The target is proteasome assembly chaperone 4 from Galerucinae, or possibly one domain of it. Its site is mostly strand, with a hydrophobic patch bordered by polar loops.

Target sequence: MTKTSGEQHIEYVPSKLLTNIFQLDVLERKITCQVIKMKDSVIIYVNENDTPEFNNLALAMKDRYSSEPISTVLVGDFNEDFSKNTTSKLCKKLNKVVFLSCNVSQDRLLMPLLEKQIYEKIKSSPDMF

Starting binder, a 63-residue minibinder: SKIEELKKDYKDFKANGFIPFIGLDAVIYKEGDEIKGDVDADPDSKDAKAAKIILEHIKSQLN

Co-folded model of the target and the binder:
Amino acid sequence: MTKTSGEQHIEYVPSKLLTNIFQLDVLERKITCQVIKMKDSVIIYVNENDTPEFNNLALAMKDRYSSEPISTVLVGDFNEDFSKNTTSKLCKKLNKVVFLSCNVSQDRLLMPLLEKQIYEKIKSSPDMF
Amino acid sequence: SKIEELKKDYKDFKANGFIPFIGLDAVIYKEGDEIKGDVDADPDSKDAKAAKIILEHIKSQLN
């Protein structure tokens, strides 16, 4: 049996930071989701490929006094209902703190389908989250 | 600069399965025993504000 050296000089901490990426086809549009998975939280970045933006961020976390999560907009338009509502639903589904940045045109037909496909991805590939 | 070095890896994102952010030049790295994050954006922009919140959260989770 080979003895293992105990030296640890320079080491990334990549084992604590898991990054996953996938694409969804929603209404003939290609939407990219990037997920940064951590033990008790997850960061989800959603965008369309041709205009990457990071100008909004919502947060949701479990509420001590309610089965419904608390959600808020940290950056961006205070009245962006999709981001707050979706972030709350994701927090409830994943049972984790969720940060969401969603950078897709707000389209009444697209957004429910996008949300549904993200849920289906959580179901089929829970290890990504 | 470290951001410029990681920009090359960012462009290869799908091919290599690497990289945290699309839309901002932001990186997380280890220097000595310290976890650091840098953002290459106008500090007054919404993008920089969002990136900084995310980087501080990630740093808190790695320590």

Every structure and binding outcome here is computed, not measured. Each design modifies the incumbent, the best binder so far. Substituted residues are always the binder's, and the partners they touch are the target's.

Does I35L with K46E improve predicted binding? Ile35, in the second strand, has no steady partner, while Lys46, in the second helix, rests on Asn55, Val75 and Gly76. The pair makes binding worse. The pose shifts, Glu46 loses Gly76, and binder Pro20 loses its backbone hydrogen bond to Gln34. The target's nearby Asp77 may repel glutamate, though neither substitution is isolated.

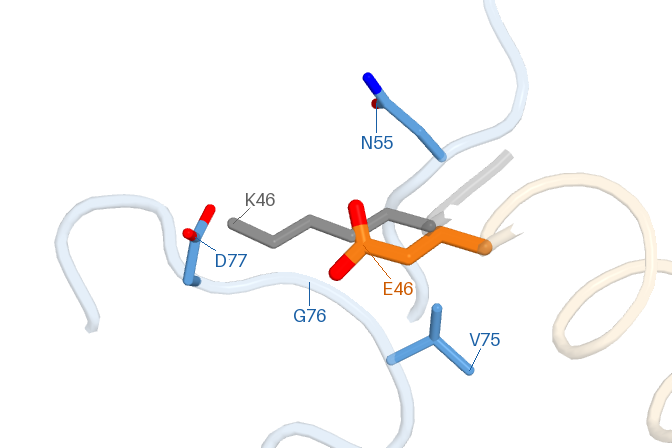
K46E beside target Asn55, Val75, Gly76 and Asp77, with the old side chain gray, the new orange and the target blue. Only one of the repeated predictions is pictured each time, with dashes for its possible hydrogen bonds; some don't hold up in repeat predictions, and the text doesn't count them.

Would L55M, at a second-helix leucine with no stable contact, change predicted binding? No, essentially not. Methionine finds no partner either, although binder Ile19 now touches Ile36.

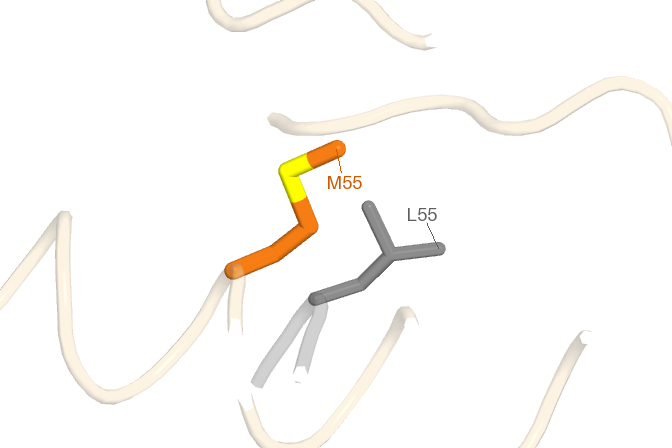
L55M, with no target residue close enough to draw.

Can I35V, shortening the unengaged Ile35, out-bind the incumbent in prediction? No, it ties. The pose moves, but valine also stays clear of the target, which may explain the tolerance.

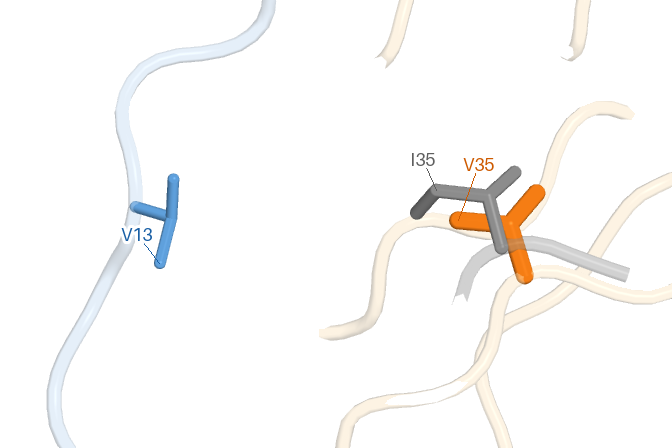
I35V near target Val13.

Is this binder improved by I22V with K30P? Loop residue Ile22 packs against Tyr45 and Pro52, its backbone hydrogen-bonded to Tyr45, and first-strand Lys30 lies on Glu11 and Tyr12. Predicted binding improves greatly, making this the incumbent. In a shifted pose, Val22 gives up packing on Tyr45 but adds a backbone-to-backbone hydrogen bond with Phe54, and Pro30 has no steady contact. Binder Tyr10 reaches Asp50 and Pro52, and binder Lys14 forms a salt bridge with Asp50. The smaller valine may let the loop settle closer, but proline could share the credit.

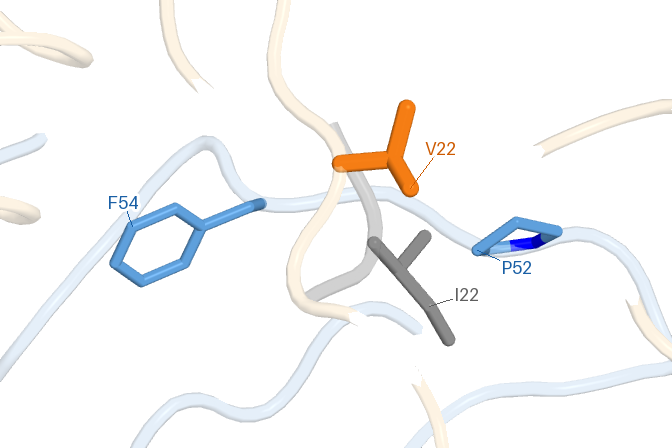
I22V by target Pro52 and Phe54, with the old binder laid onto the new pose.

Does Y10V with I53A improve predicted binding? First-helix Tyr10 covers Asp50 and Pro52, and second-helix Ile53 meets Leu74. Binding is far worse, and the binder cannot be placed reliably. Both substitutions shrink side chains, probably removing useful packing.

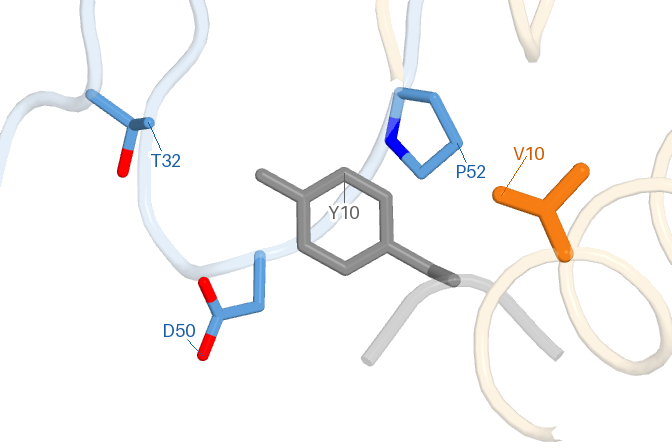
Y10V overlaid on the incumbent's pose, near target Thr32, Asp50 and Pro52.

Would K14L with I35M alter predicted binding? Lys14, in the first helix, pairs with Asp50, and Ile35 now touches Leu17. The variant binds far more weakly, with no dependable pose. Leucine cannot make the salt bridge, a plausible cause, though methionine may contribute.

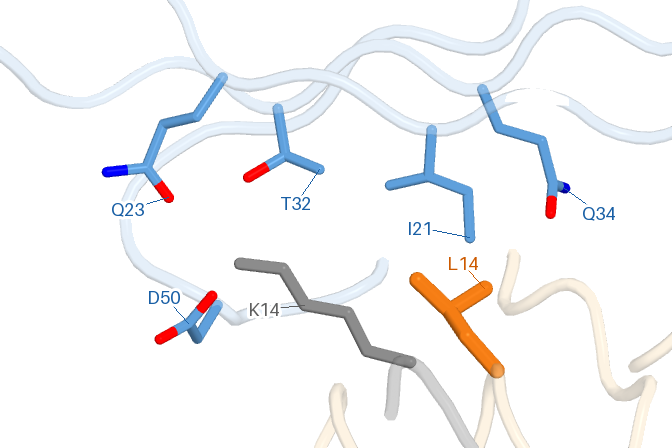
K14L overlaid on the incumbent's pose, near target Ile21, Gln23 and Asp50.

Can D33L with I53N out-bind the incumbent? Loop residue Asp33 grazes Val13, Pro14 and Ser15, while Ile53 leans on Leu74. The prediction falls far short and leaves the pose uncertain. Polar asparagine probably suits a leucine partner poorly, but D33L could also be costly.

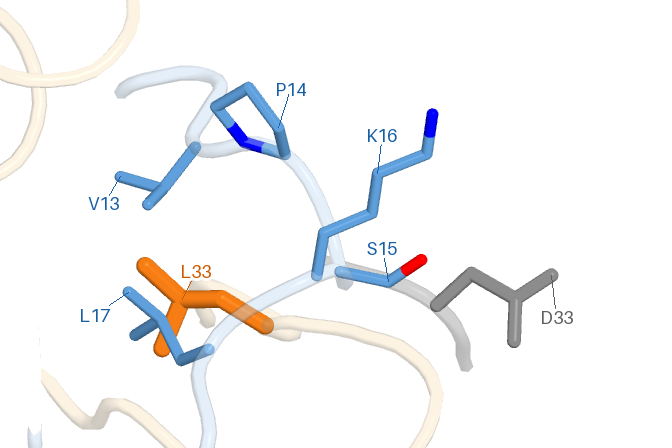
D33L overlaid on the incumbent's pose, beside target Val13 through Leu17.

Is the present incumbent improved by L55M, where Leu55 still lacks a partner? It appears so: predicted binding strengthens, and the substitution is kept. Met55 packs on Glu11 and Val13. The changed pose presumably brings them within reach of its longer side chain, so a neutral substitution can become useful in a new background.

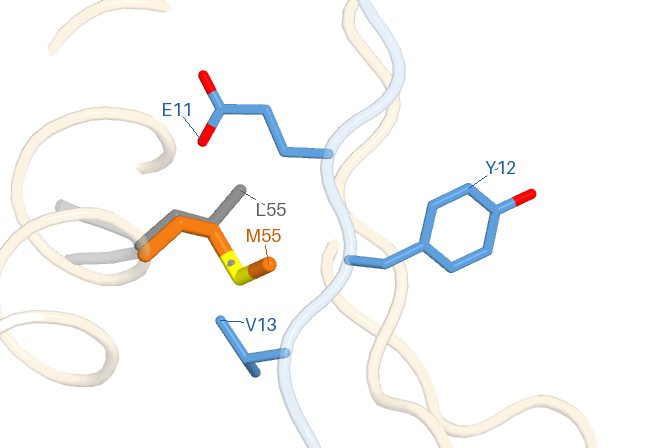
L55M with target Glu11, Tyr12 and Val13.

Does K7E, at a first-helix lysine that only brushes Pro52, improve predicted binding? No, it makes binding far worse, and no trustworthy pose emerges. So light a contact explains little, but the new negative charge may be repelled by the target's Asp50.

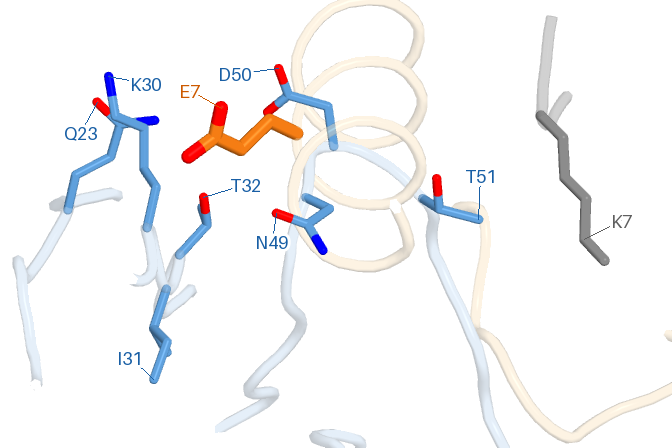
K7E overlaid on the incumbent's pose, near target Asn49, Asp50 and Thr51.

Would P43G with D47K change predicted binding? Loop residue Pro43 sits against His9, and second-helix Asp47 skims Phe54, Asn55 and Val75. Binding becomes much weaker. Lys47 packs on Val75, but Gly43 loses His9, the pose shifts, and binder Pro20 and Val22 lose their backbone hydrogen bonds to Tyr45. Glycine may loosen the loop, or the charge reversal may unsettle the helix.

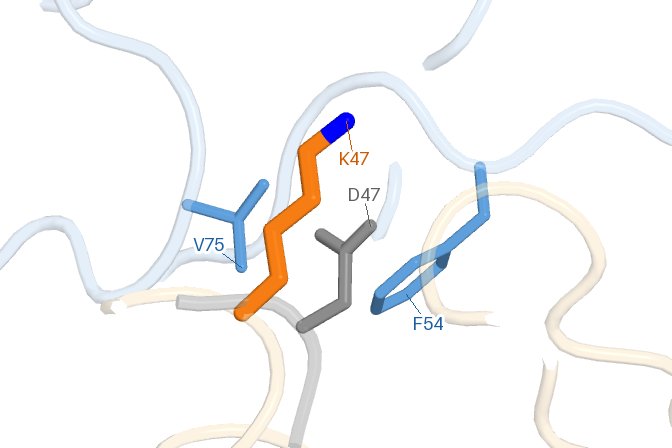
D47K near target Phe54 and Val75, with the old binder laid onto the new pose.

Can V22A with V39T out-bind the incumbent? Val22 engages Tyr45, Pro52 and Phe54, and second-strand Val39 touches His9. Predicted binding falls far short. Ala22 barely reaches Tyr45 and Pro52, Thr39 loses His9, and the shifted pose costs binder Tyr10 and Lys14 their contacts. Alanine may be too small to seat the loop, although threonine's part is unresolved.

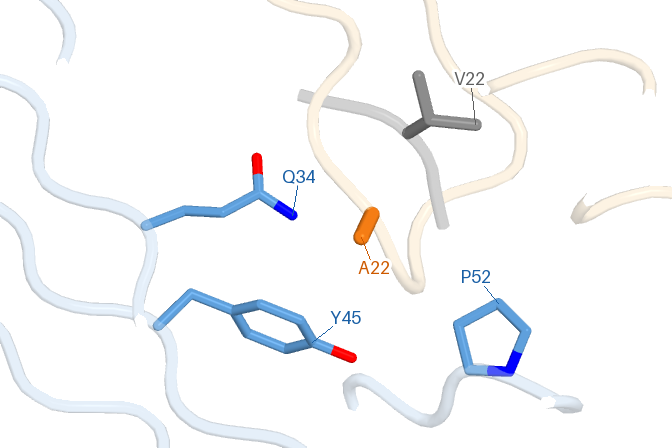
V22A near target Gln34, Tyr45 and Pro52, with the old binder laid onto the new pose.

Is this binder improved by M55Y with Q61E? Met55 lies on Glu11 and Val13. Gln61, late in the second helix, packs on Met38 and hydrogen-bonds to Ser41 and the Asp40 backbone. It appears not, as predicted binding worsens sharply. The pose shifts, Tyr55 finds no partner, and Glu61 keeps only Met38. Unlike glutamine, glutamate's side chain cannot donate hydrogen bonds, which may account for part of the loss.

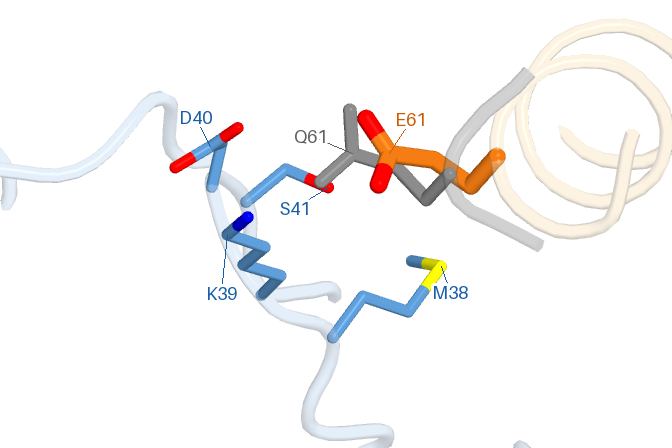
Q61E beside target Met38, Lys39, Asp40 and Ser41.

Does G37V improve predicted binding? Gly37, in the second strand, makes a backbone-to-backbone hydrogen bond with Glu11. The substitution makes binding far worse, with no reliable placement. A branched side chain probably crowds the strand pairing or the binder's own fold.

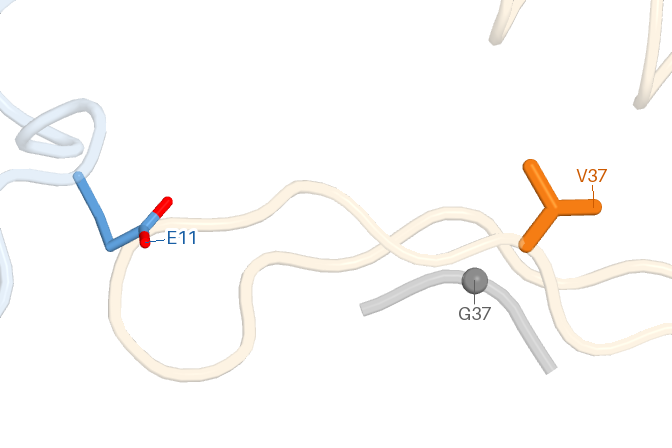
G37V next to target Glu11.

Would E31A, D40L and P43R together alter predicted binding? First-strand Glu31 and loop residue Asp40 have no steady partners, while Pro43 meets His9. Binding is far weaker and the pose unresolved. Losing the rigid proline may matter, but the contacts cannot single out a cause.

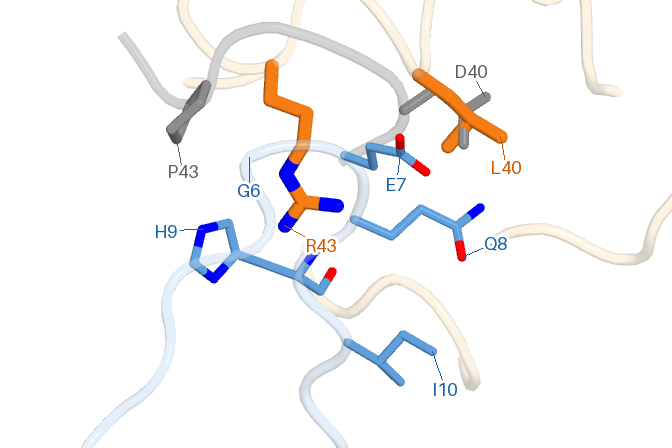
P43R and D40L overlaid on the incumbent's pose, along target Gly6 through Ile10.

Can Y10F, V22K and G37V together out-bind the incumbent? Tyr10 packs on Asp50 and Pro52, Val22 holds Tyr45, Pro52 and Phe54, and Gly37 pairs with Glu11. The prediction falls far short, without a credible pose. G37V alone does as much, so little can be inferred about the other substitutions.

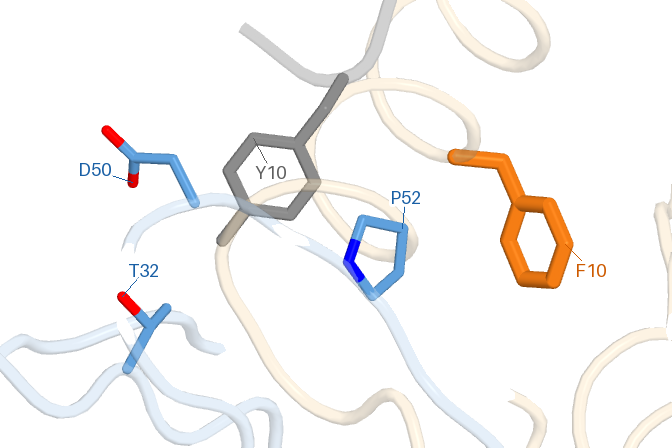
Y10F overlaid on the incumbent's pose, near target Thr32, Asp50 and Pro52.

Is this binder improved by K36V, D38E and S60T? In the second strand, Lys36 grazes Ile10 and Glu11, and Asp38 grazes His9 and Ile10. Second-helix Ser60 has no steady contact. Predicted binding improves, and all three are kept. Val36 only brushes His9, Glu38 only brushes Gln8, and Thr60 stays unengaged. Elsewhere, binder Lys46 gains a salt bridge with Asp77, Lys14 reaches Ile21 and Ile53 reaches Leu57, although Pro20 loses its bond to Tyr45. The benefit looks indirect, perhaps because valine favors a strand.

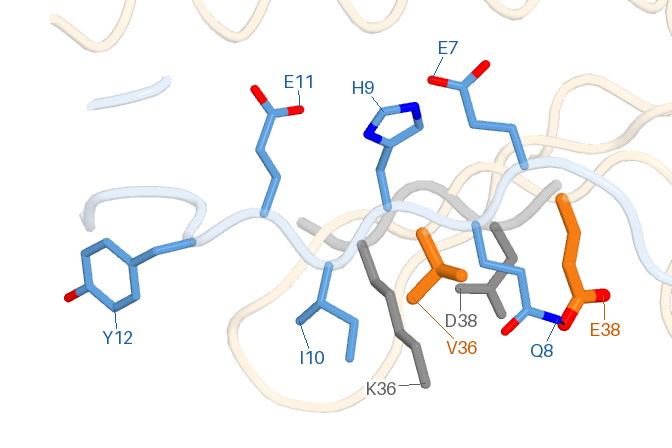
D38E and K36V along target Glu7 through Tyr12.

Does combining I19V, E34D and D40N improve predicted binding? Loop residue Ile19 packs on Ile21, Gln34 and Tyr45, with a backbone hydrogen bond to Gln34. Second-strand Glu34 touches Glu11, and Asp40 skims Ser5. The result is roughly neutral, so the incumbent stays. Val19 preserves isoleucine's contacts, Asp34 moves to Tyr12, and Asn40 brushes Gln8. These conservative substitutions probably disturb little.

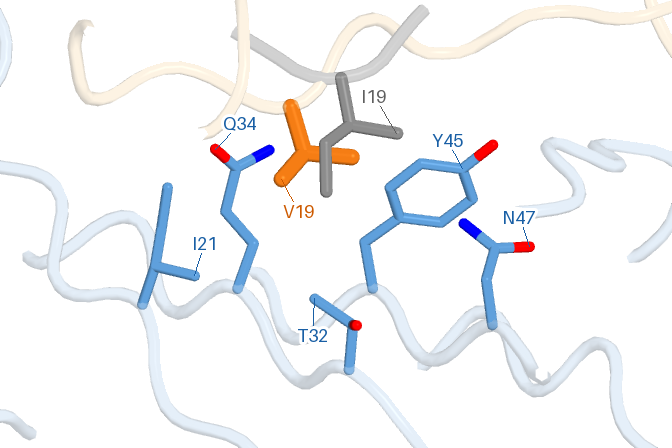
I19V among target Ile21, Gln34 and Tyr45.

The best design carries I22V, K30P, K36V, D38E, L55M and S60T. It has a confidently modelled interface and is predicted to bind far better than the start.

Final sequence: SKIEELKKDYKDFKANGFIPFVGLDAVIYPEGDEIVGEVDADPDSKDAKAAKIIMEHIKTQLN

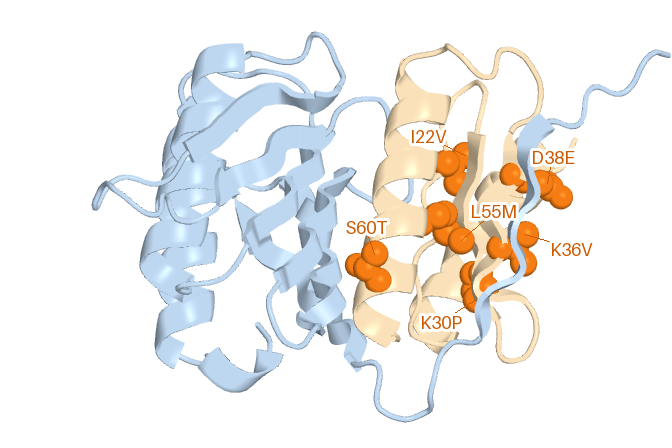
The final complex, with the target pale blue, the binder pale orange and side chains that differ from the start as orange spheres.

The predictions favor hydrophobic side chains over the target's patch of Ile36, Ile43, Phe54, Leu57, Leu74, Val75 and Phe99, supplied by binder Phe18, Phe21, Ala50, Ile53, Ile54 and Ile58. Binder Ile19 and Val22 add backbone hydrogen bonds to Gln34, Tyr45 and Phe54, and Tyr10 covers Pro52. Binder His57 and Gln61 provide hydrogen bonding to Ser41. Lysines suit the target's polar rim: in the final model, binder Lys11 pairs with Asp50, Lys46 with Asp77, and Lys14 hydrogen-bonds to Gln23. Methionine is favored at binder position 55, although its contacts do not persist in that model.

The clearest things to avoid in the binder are glutamate at 7 and valine in place of Gly37. Combined substitutions argue, less firmly, against acids at 46 and 61, small or polar residues at 53, shrinking Tyr10 or Val22, and replacing Lys14 or Pro43.